The binder covered a mixed surface on its target, a TNase-like domain-containing protein from Rhodospirillales. A helix offered leucine, tyrosine and small alanine side chains, while nearby strands and loops presented histidine, threonine, aspartate and several positively charged residues. All structures and binding outcomes described here came from computation, and none was measured.

Target sequence: MKKGLVATACLLFLVFACSPDGDDGGLTGRACVMDGDTLMIGGTRRHTKCIEGQIVDLWGITAFGLDQLCPHPSGRMIRCGLYAAAQLQAKVKTHEIRCEEKASKFGGVLVAQCFVGDDDIGQYMVANGFAKANAAVTERYTGHEAQARAQRRGMWETGSR

Starting binder, a 92-residue minibinder: MNAELVQEADFRFKGKEQRLEVYVDRENKEAIVIIKEGDKIVKELRIPYEDLADPEALEKGELDIVPLPDDDDDDFVVIFFKTDDSRDLLII

Here is the predicted structure of the unmutated complex.
Amino acid sequence: MKKGLVATACLLFLVFACSPDGDDGGLTGRACVMDGDTLMIGGTRRHTKCIEGQIVDLWGITAFGLDQLCPHPSGRMIRCGLYAAAQLQAKVKTHEIRCEEKASKFGGVLVAQCFVGDDDIGQYMVANGFAKANAAVTERYTGHEAQARAQRRGMWETGSR
Amino acid sequence: MNAELVQEADFRFKGKEQRLEVYVDRENKEAIVIIKEGDKIVKELRIPYEDLADPEALEKGELDIVPLPDDDDDDFVVIFFKTDDSRDLLII
Repeated sequence: MKKGLVATACLLFLVFACSPDGDDGGLTGRACVMDGDTLMIGGTRRHTKCIEGQIVDLWGITAFGLDQLCPHPSGRMIRCGLYAAAQLQAKVKTHEIRCEEKASKFGGVLVAQCFVGDDDIGQYMVANGFAKANAAVTERYTGHEAQARAQRRGMWETGSR
Repeated sequence: MNAELVQEADFRFKGKEQRLEVYVDRENKEAIVIIKEGDKIVKELRIPYEDLADPEALEKGELDIVPLPDDDDDDFVVIFFKTDDSRDLLII
């Protein structure tokens, strides 16, 4: 049995045990932004709703909640969660998004590391001060948060520094 | 008049003054979201009530606007309607 037949049998017979290099196990599509750390991949926006896609929570980060208020240099409170959602929208636009599943939640929500090309979206959100790193999940983004805070980026402009 | 103005807000976008107006058409069960520059309508959307988390949020809820210009011509406005019980996020 040549390599080709074994590979074919592996794909047909051992899909669960012989997963591809992760390419077919990945999730791809355009994103419908739901908030600063939640996307629907393959979904479409129908006015205020995302429909017909896979809900994905961005792995390893926690964005500010949609109605969360943060201090602004003007002395006013602003909706930093809304700015976080808008920044995520600006990052994803109409690009093809690639997500690598890390976990799943009850209710069919995936937790995934997502990319625009080679750009890690979670890293983008944390490094620019629109999300916190979630060190309980991964330490990947903790350095990016530290830099965003030190440089007073995004919502750290007037906050903990 | 079939549509009633229920919310309005001013905002700046690319150095220009803009006005958001939200109308409800109770007969047709839809919201009409209009963005103006002076007297000129630059954007108009009609949103069926079934596509809103809470149609009453349009009248009684908090309204916030984030106009984020994009570097490559994909400008958008994020509009948020909030009540104690609902959140509606519109991206146009």

Each trial made one edit to the reference, the best design so far, which at first was the starting binder.

## Trial 1: Val78→Tyr

Val78, in the binder's sixth strand, rested against Leu82 and Ala86 of the target helix. With tyrosine there, the design ranked far worse and could not be placed reliably on the target. The large ring probably did not fit the space that valine occupied between strand and helix.

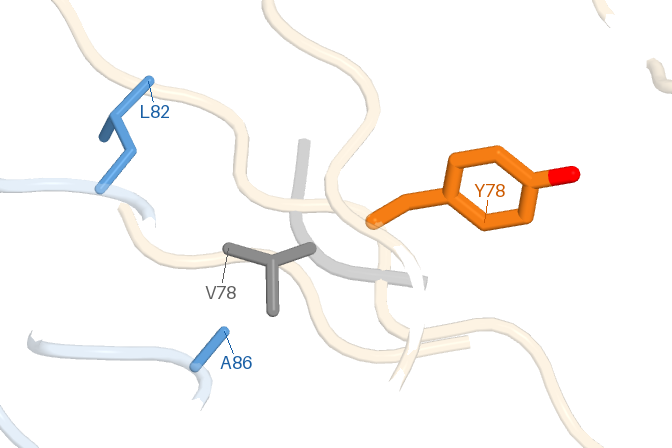
Val78→Tyr, with the old side chain in gray, the new one in orange, and target residues Leu82 and Ala86 in blue. Each close-up shows one of several predicted models, with close polar atoms joined by dashes; the text counts only contacts that most of the models share.

## Trial 2: Leu89→Ser

In the binder's seventh strand, Leu89 made a backbone hydrogen bond to target Arg45. The serine variant ranked far worse, and its position on the target was uncertain. That bond alone did not explain the result, since serine has the same backbone. Leucine's nonpolar bulk may have helped hold the strand in place.

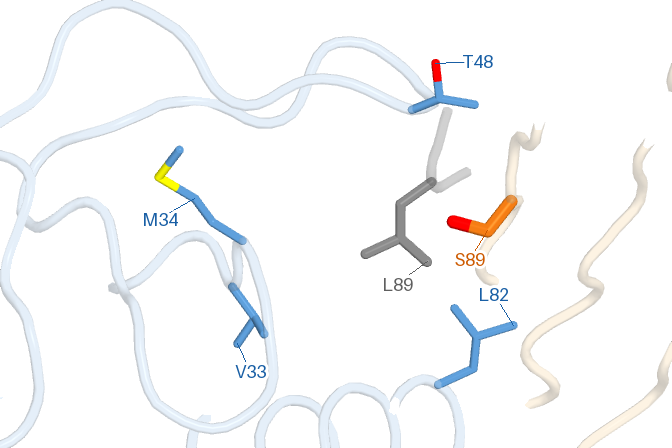
Leu89→Ser beside target Val33, Met34, Thr48 and Leu82.

## Trial 3: Leu90→Tyr

The next binder residue, Leu90, lay against His47 and Thr48 in a target loop. Tyrosine ranked far worse than the reference. No dependable arrangement of the complex emerged, possibly because a long, rigid ring could not follow the contour of the loop as leucine did.

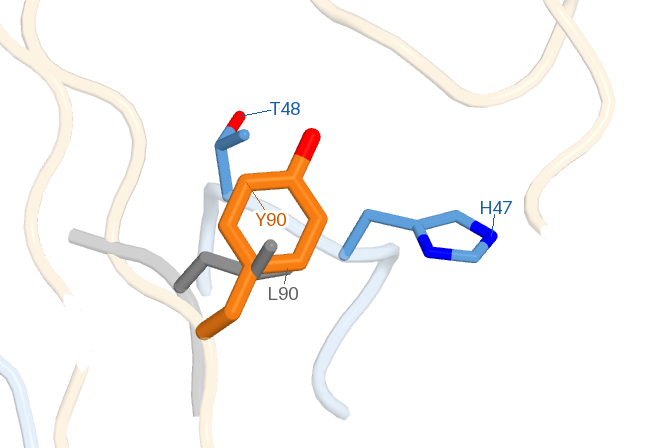
Leu90→Tyr with target His47 and Thr48.

## Trial 4: Ile47→Tyr

Binder Ile47, in the fourth strand, also touched the target's His47. This edit ranked far worse, leaving no trustworthy contacts to inspect. Although tyrosine can stack with histidine, stacking needs room and a suitable angle, which this position may not have offered.

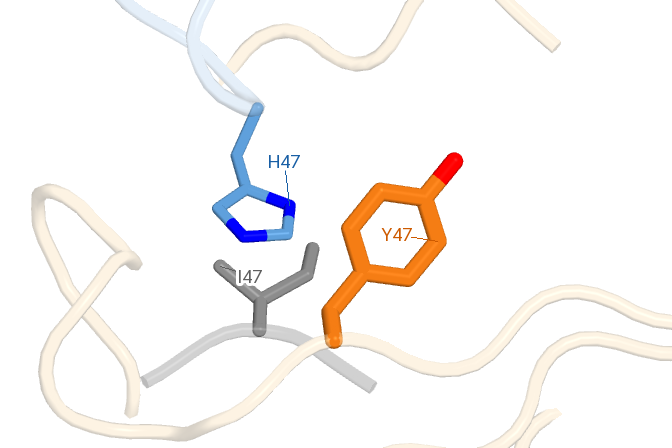
Binder Ile47→Tyr next to target His47.

## Trial 5: Ile91→Gly

Near the end of the binder, Ile91 leaned on target Arg45 and Gln89. Without that side chain, the design ranked far worse and had no clear placement. Glycine likely gave up useful contact surface, and its flexibility may also have loosened the seventh strand.

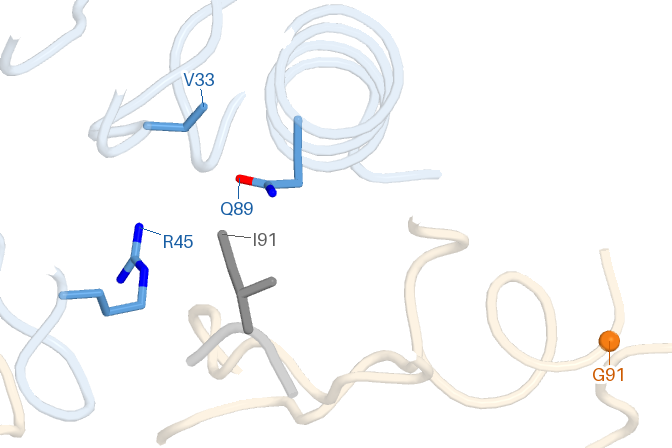
Ile91→Gly, with the variant laid onto the earlier design's pose, near target Val33, Arg45 and Gln89.

## Trial 6: Asp64→Tyr

Asp64, in the binder's fifth strand, formed a salt bridge, a pairing of opposite charges, with target Arg79. The tyrosine variant ranked worse, and the geometry of its complex was uncertain. Either the lost charge or the added bulk could have been responsible, since the edit changed both at once.

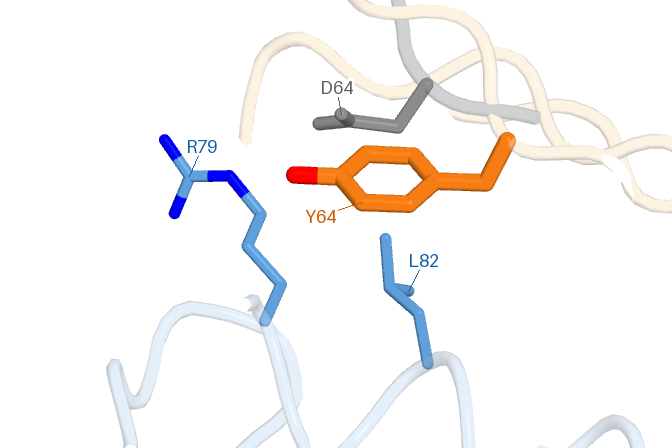
Asp64→Tyr with target Arg79 and Leu82.

## Trial 7: Phe80→Pro

From the binder's sixth strand, Phe80 reached target Leu66, Asp67, Arg79 and Leu82. Proline in its place ranked far worse, with no convincing fit to the target. Proline restricts the backbone and lacks the amide hydrogen used in strand pairing, so it probably disturbed the sheet as well as removing the aromatic ring.

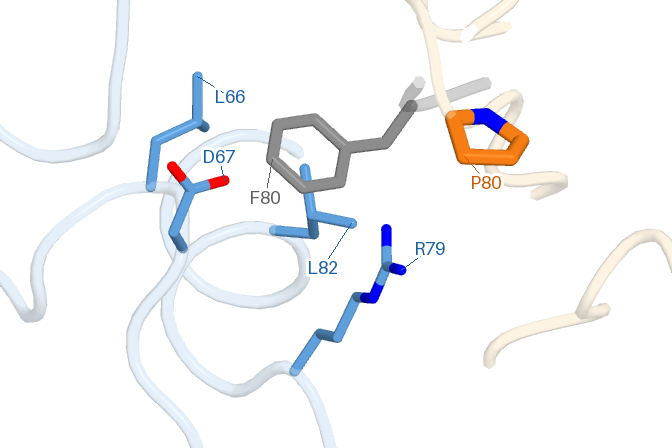
Phe80→Pro among target Leu66, Asp67, Arg79 and Leu82.

## Trial 8: Asp70→Ser

Asp70 sat in a binder loop, where it touched target Lys93 and formed a salt bridge with it. The ranking was about the same with serine, so the edit was not kept. Ser70 made no consistent contact with the target, suggesting that the bridge had contributed little. Charge pairs exposed to water often bring only a small net gain.

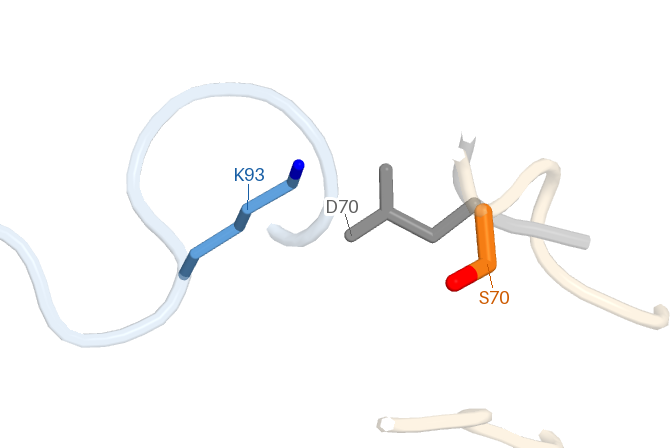
Asp70→Ser near target Lys93.

## Trial 9: Ile47→Val

This edit trimmed one carbon from binder Ile47, which contacted target His47. The variant ranked about level with the reference, which stayed in place. Valine still reached the histidine. Set beside the tyrosine result, this suggested that the position suited a compact, branched side chain, with some freedom in its exact length.

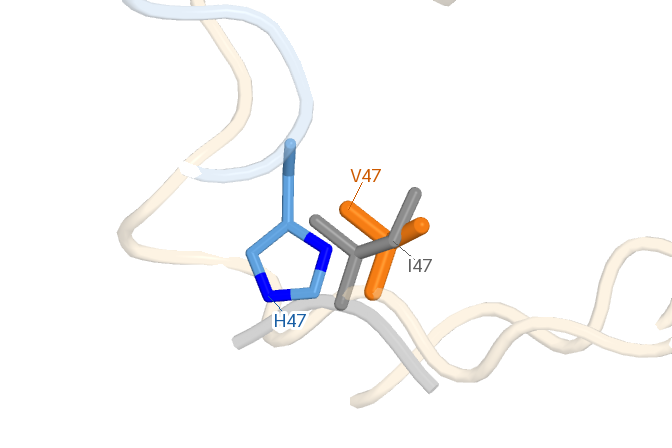
Binder Ile47→Val alongside target His47.

## Trial 10: Asp64→Asn

Binder Asp64, the partner of target Arg79, became a neutral residue of similar size. The ranking hardly moved, and the reference was retained. Asn64 touched target Leu82 and made no salt bridge. Elsewhere, binder Asp51, Val78 and Phe80 lost close packing with target Arg46, Leu82 and Arg79, respectively. Because the charge appeared dispensable, bulk became the likelier explanation for tyrosine's earlier result here.

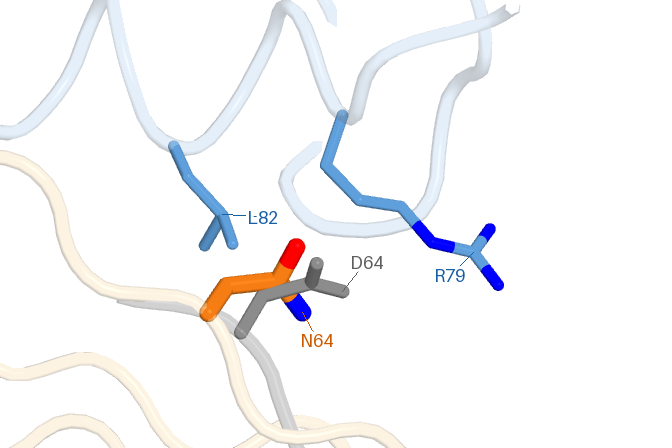
Asp64→Asn beside target Arg79 and Leu82.

## Trial 11: Phe80→Leu

Leucine replaced the binder's Phe80, whose ring lay among target Leu66, Asp67, Arg79 and Leu82. The two designs ranked about equally, and phenylalanine stayed. Leu80 kept those contacts except the one with Arg79, which also lost its salt bridge to binder Glu62. Unlike proline, a sizeable nonpolar residue with an ordinary backbone seemed sufficient.

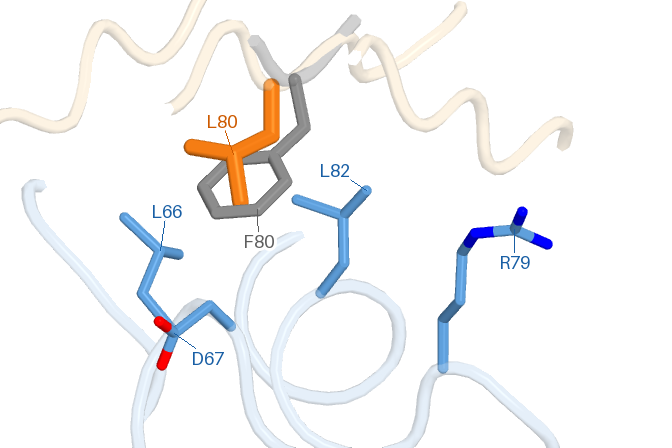
Phe80→Leu with target Leu66, Asp67, Arg79 and Leu82.

## Trial 12: Leu90→Asn

Binder Leu90, against target His47 and Thr48, was exchanged for a polar residue of roughly similar shape. The result ranked far worse and gave no reliable picture of the interface. An amide is costly to remove from water unless it finds hydrogen-bond partners. Together with the tyrosine result, this pointed to a need for both moderate size and nonpolar character.

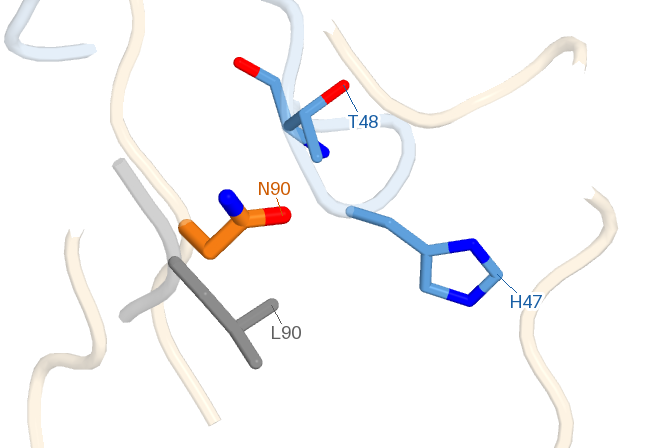
Leu90→Asn next to target His47 and Thr48.

## Trial 13: Asp70→Glu

Glutamate preserved the charge of binder Asp70, which paired with target Lys93, while lengthening the side chain. It made no appreciable difference to the ranking and was not adopted. Despite its longer reach, Glu70 held no persistent contact with the target. As with serine, the design seemed able to do without this salt bridge.

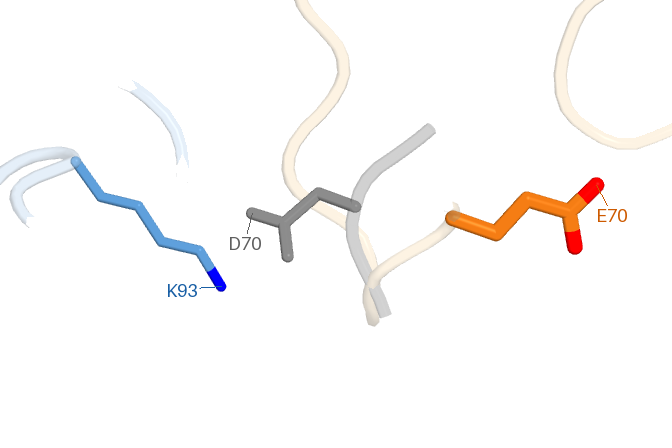
Asp70→Glu with target Lys93.

## Trial 14: Phe80→Tyr

This edit added a hydroxyl to binder Phe80, the ring touching target Leu66, Asp67, Arg79 and Leu82. The design ranked better and became the new reference.

Tyr80 kept all of those contacts and added a hydrogen bond to target Asp67. Meanwhile, binder Val78 lost contact with target Leu82, and binder Leu89 lost its backbone bond to target Arg45. The gain probably came from giving the aspartate a partner while preserving the nonpolar fit, something neither phenylalanine's nor leucine's side chain could do.

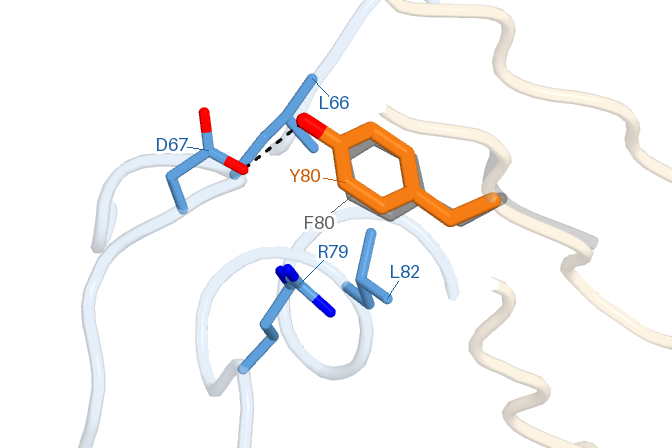
Phe80→Tyr amid target Leu66, Asp67, Arg79 and Leu82.

## Trial 15: Leu90→Asn

Asparagine again replaced binder Leu90, the neighbor of target His47 and Thr48, this time in the design carrying Tyr80. It ranked far worse than that reference, and its placement was again uncertain. The improvement at binder position 80 apparently could not make up for losing the nonpolar contact at this loop.

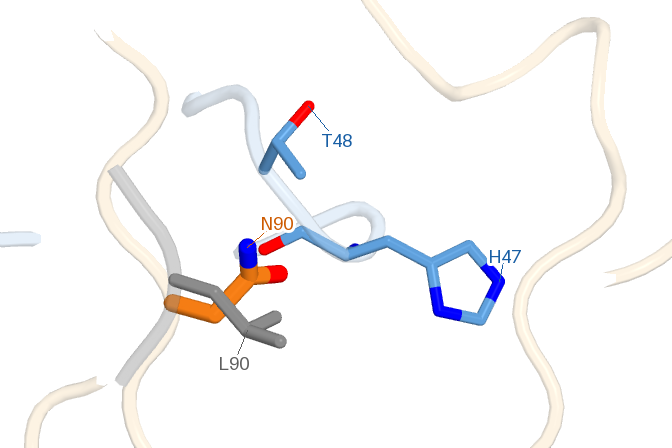
Leu90→Asn shown with target His47 and Thr48.

## Trial 16: Leu68→Pro

Leu68, in a binder loop, touched Ala86 on the target helix. With proline there, the design ranked better, and the edit was carried forward alongside Tyr80.

Pro68 itself had no lasting contact with the target. However, binder Asp74 now touched target Ala90 and formed a salt bridge with target Lys93, and the backbone bond from binder Leu89 to target Arg45 returned. Proline may therefore have acted indirectly, favoring a loop shape that presented other residues to the helix.

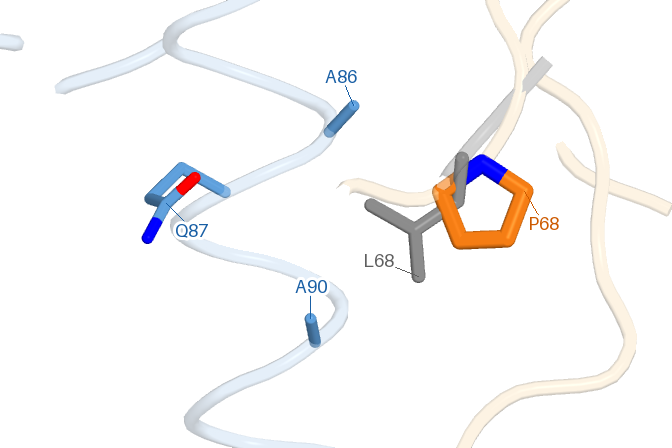
Leu68→Pro near target Ala86, Gln87 and Ala90.

## The final design and what the predictions favored

The best design combined Leu68→Pro + Phe80→Tyr and ranked far better than the starting binder, with a confidently predicted interface.

Final sequence: MNAELVQEADFRFKGKEQRLEVYVDRENKEAIVIIKEGDKIVKELRIPYEDLADPEALEKGELDIVPPPDDDDDDFVVIYFKTDDSRDLLII

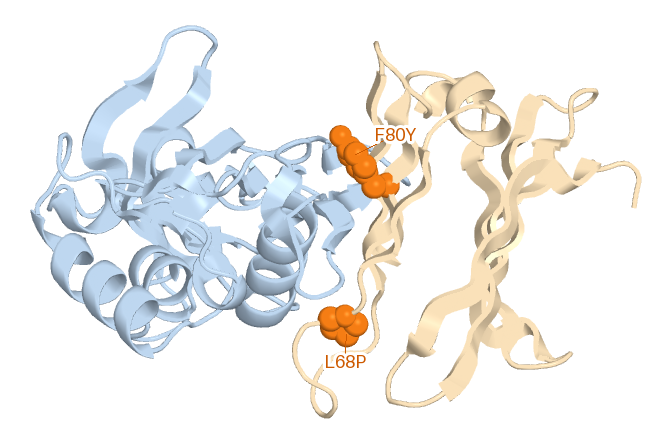
The whole final complex, with the target in pale blue, the binder in pale orange, and the side chains from Leu68→Pro + Phe80→Tyr as orange spheres.

The predictions favored closely fitting nonpolar side chains at several binder positions: isoleucine or valine at 47 against target His47, valine at 78 against the helix, and leucine at 90 against target His47 and Thr48. They also favored keeping binder Leu89 and Ile91 in the seventh strand. Binder position 80 accepted leucine or phenylalanine but did best with tyrosine, which combined nonpolar contact with a hydrogen bond to target Asp67. Proline was preferred at binder loop position 68, probably for its effect on shape.

The salt bridges from binder Asp64 and Asp70 could each be given up with little predicted effect. The edits to avoid in the binder were tyrosine at 47, 64, 78 or 90, a small polar residue at 89 or 90, glycine at 91, and proline within the strand at 80.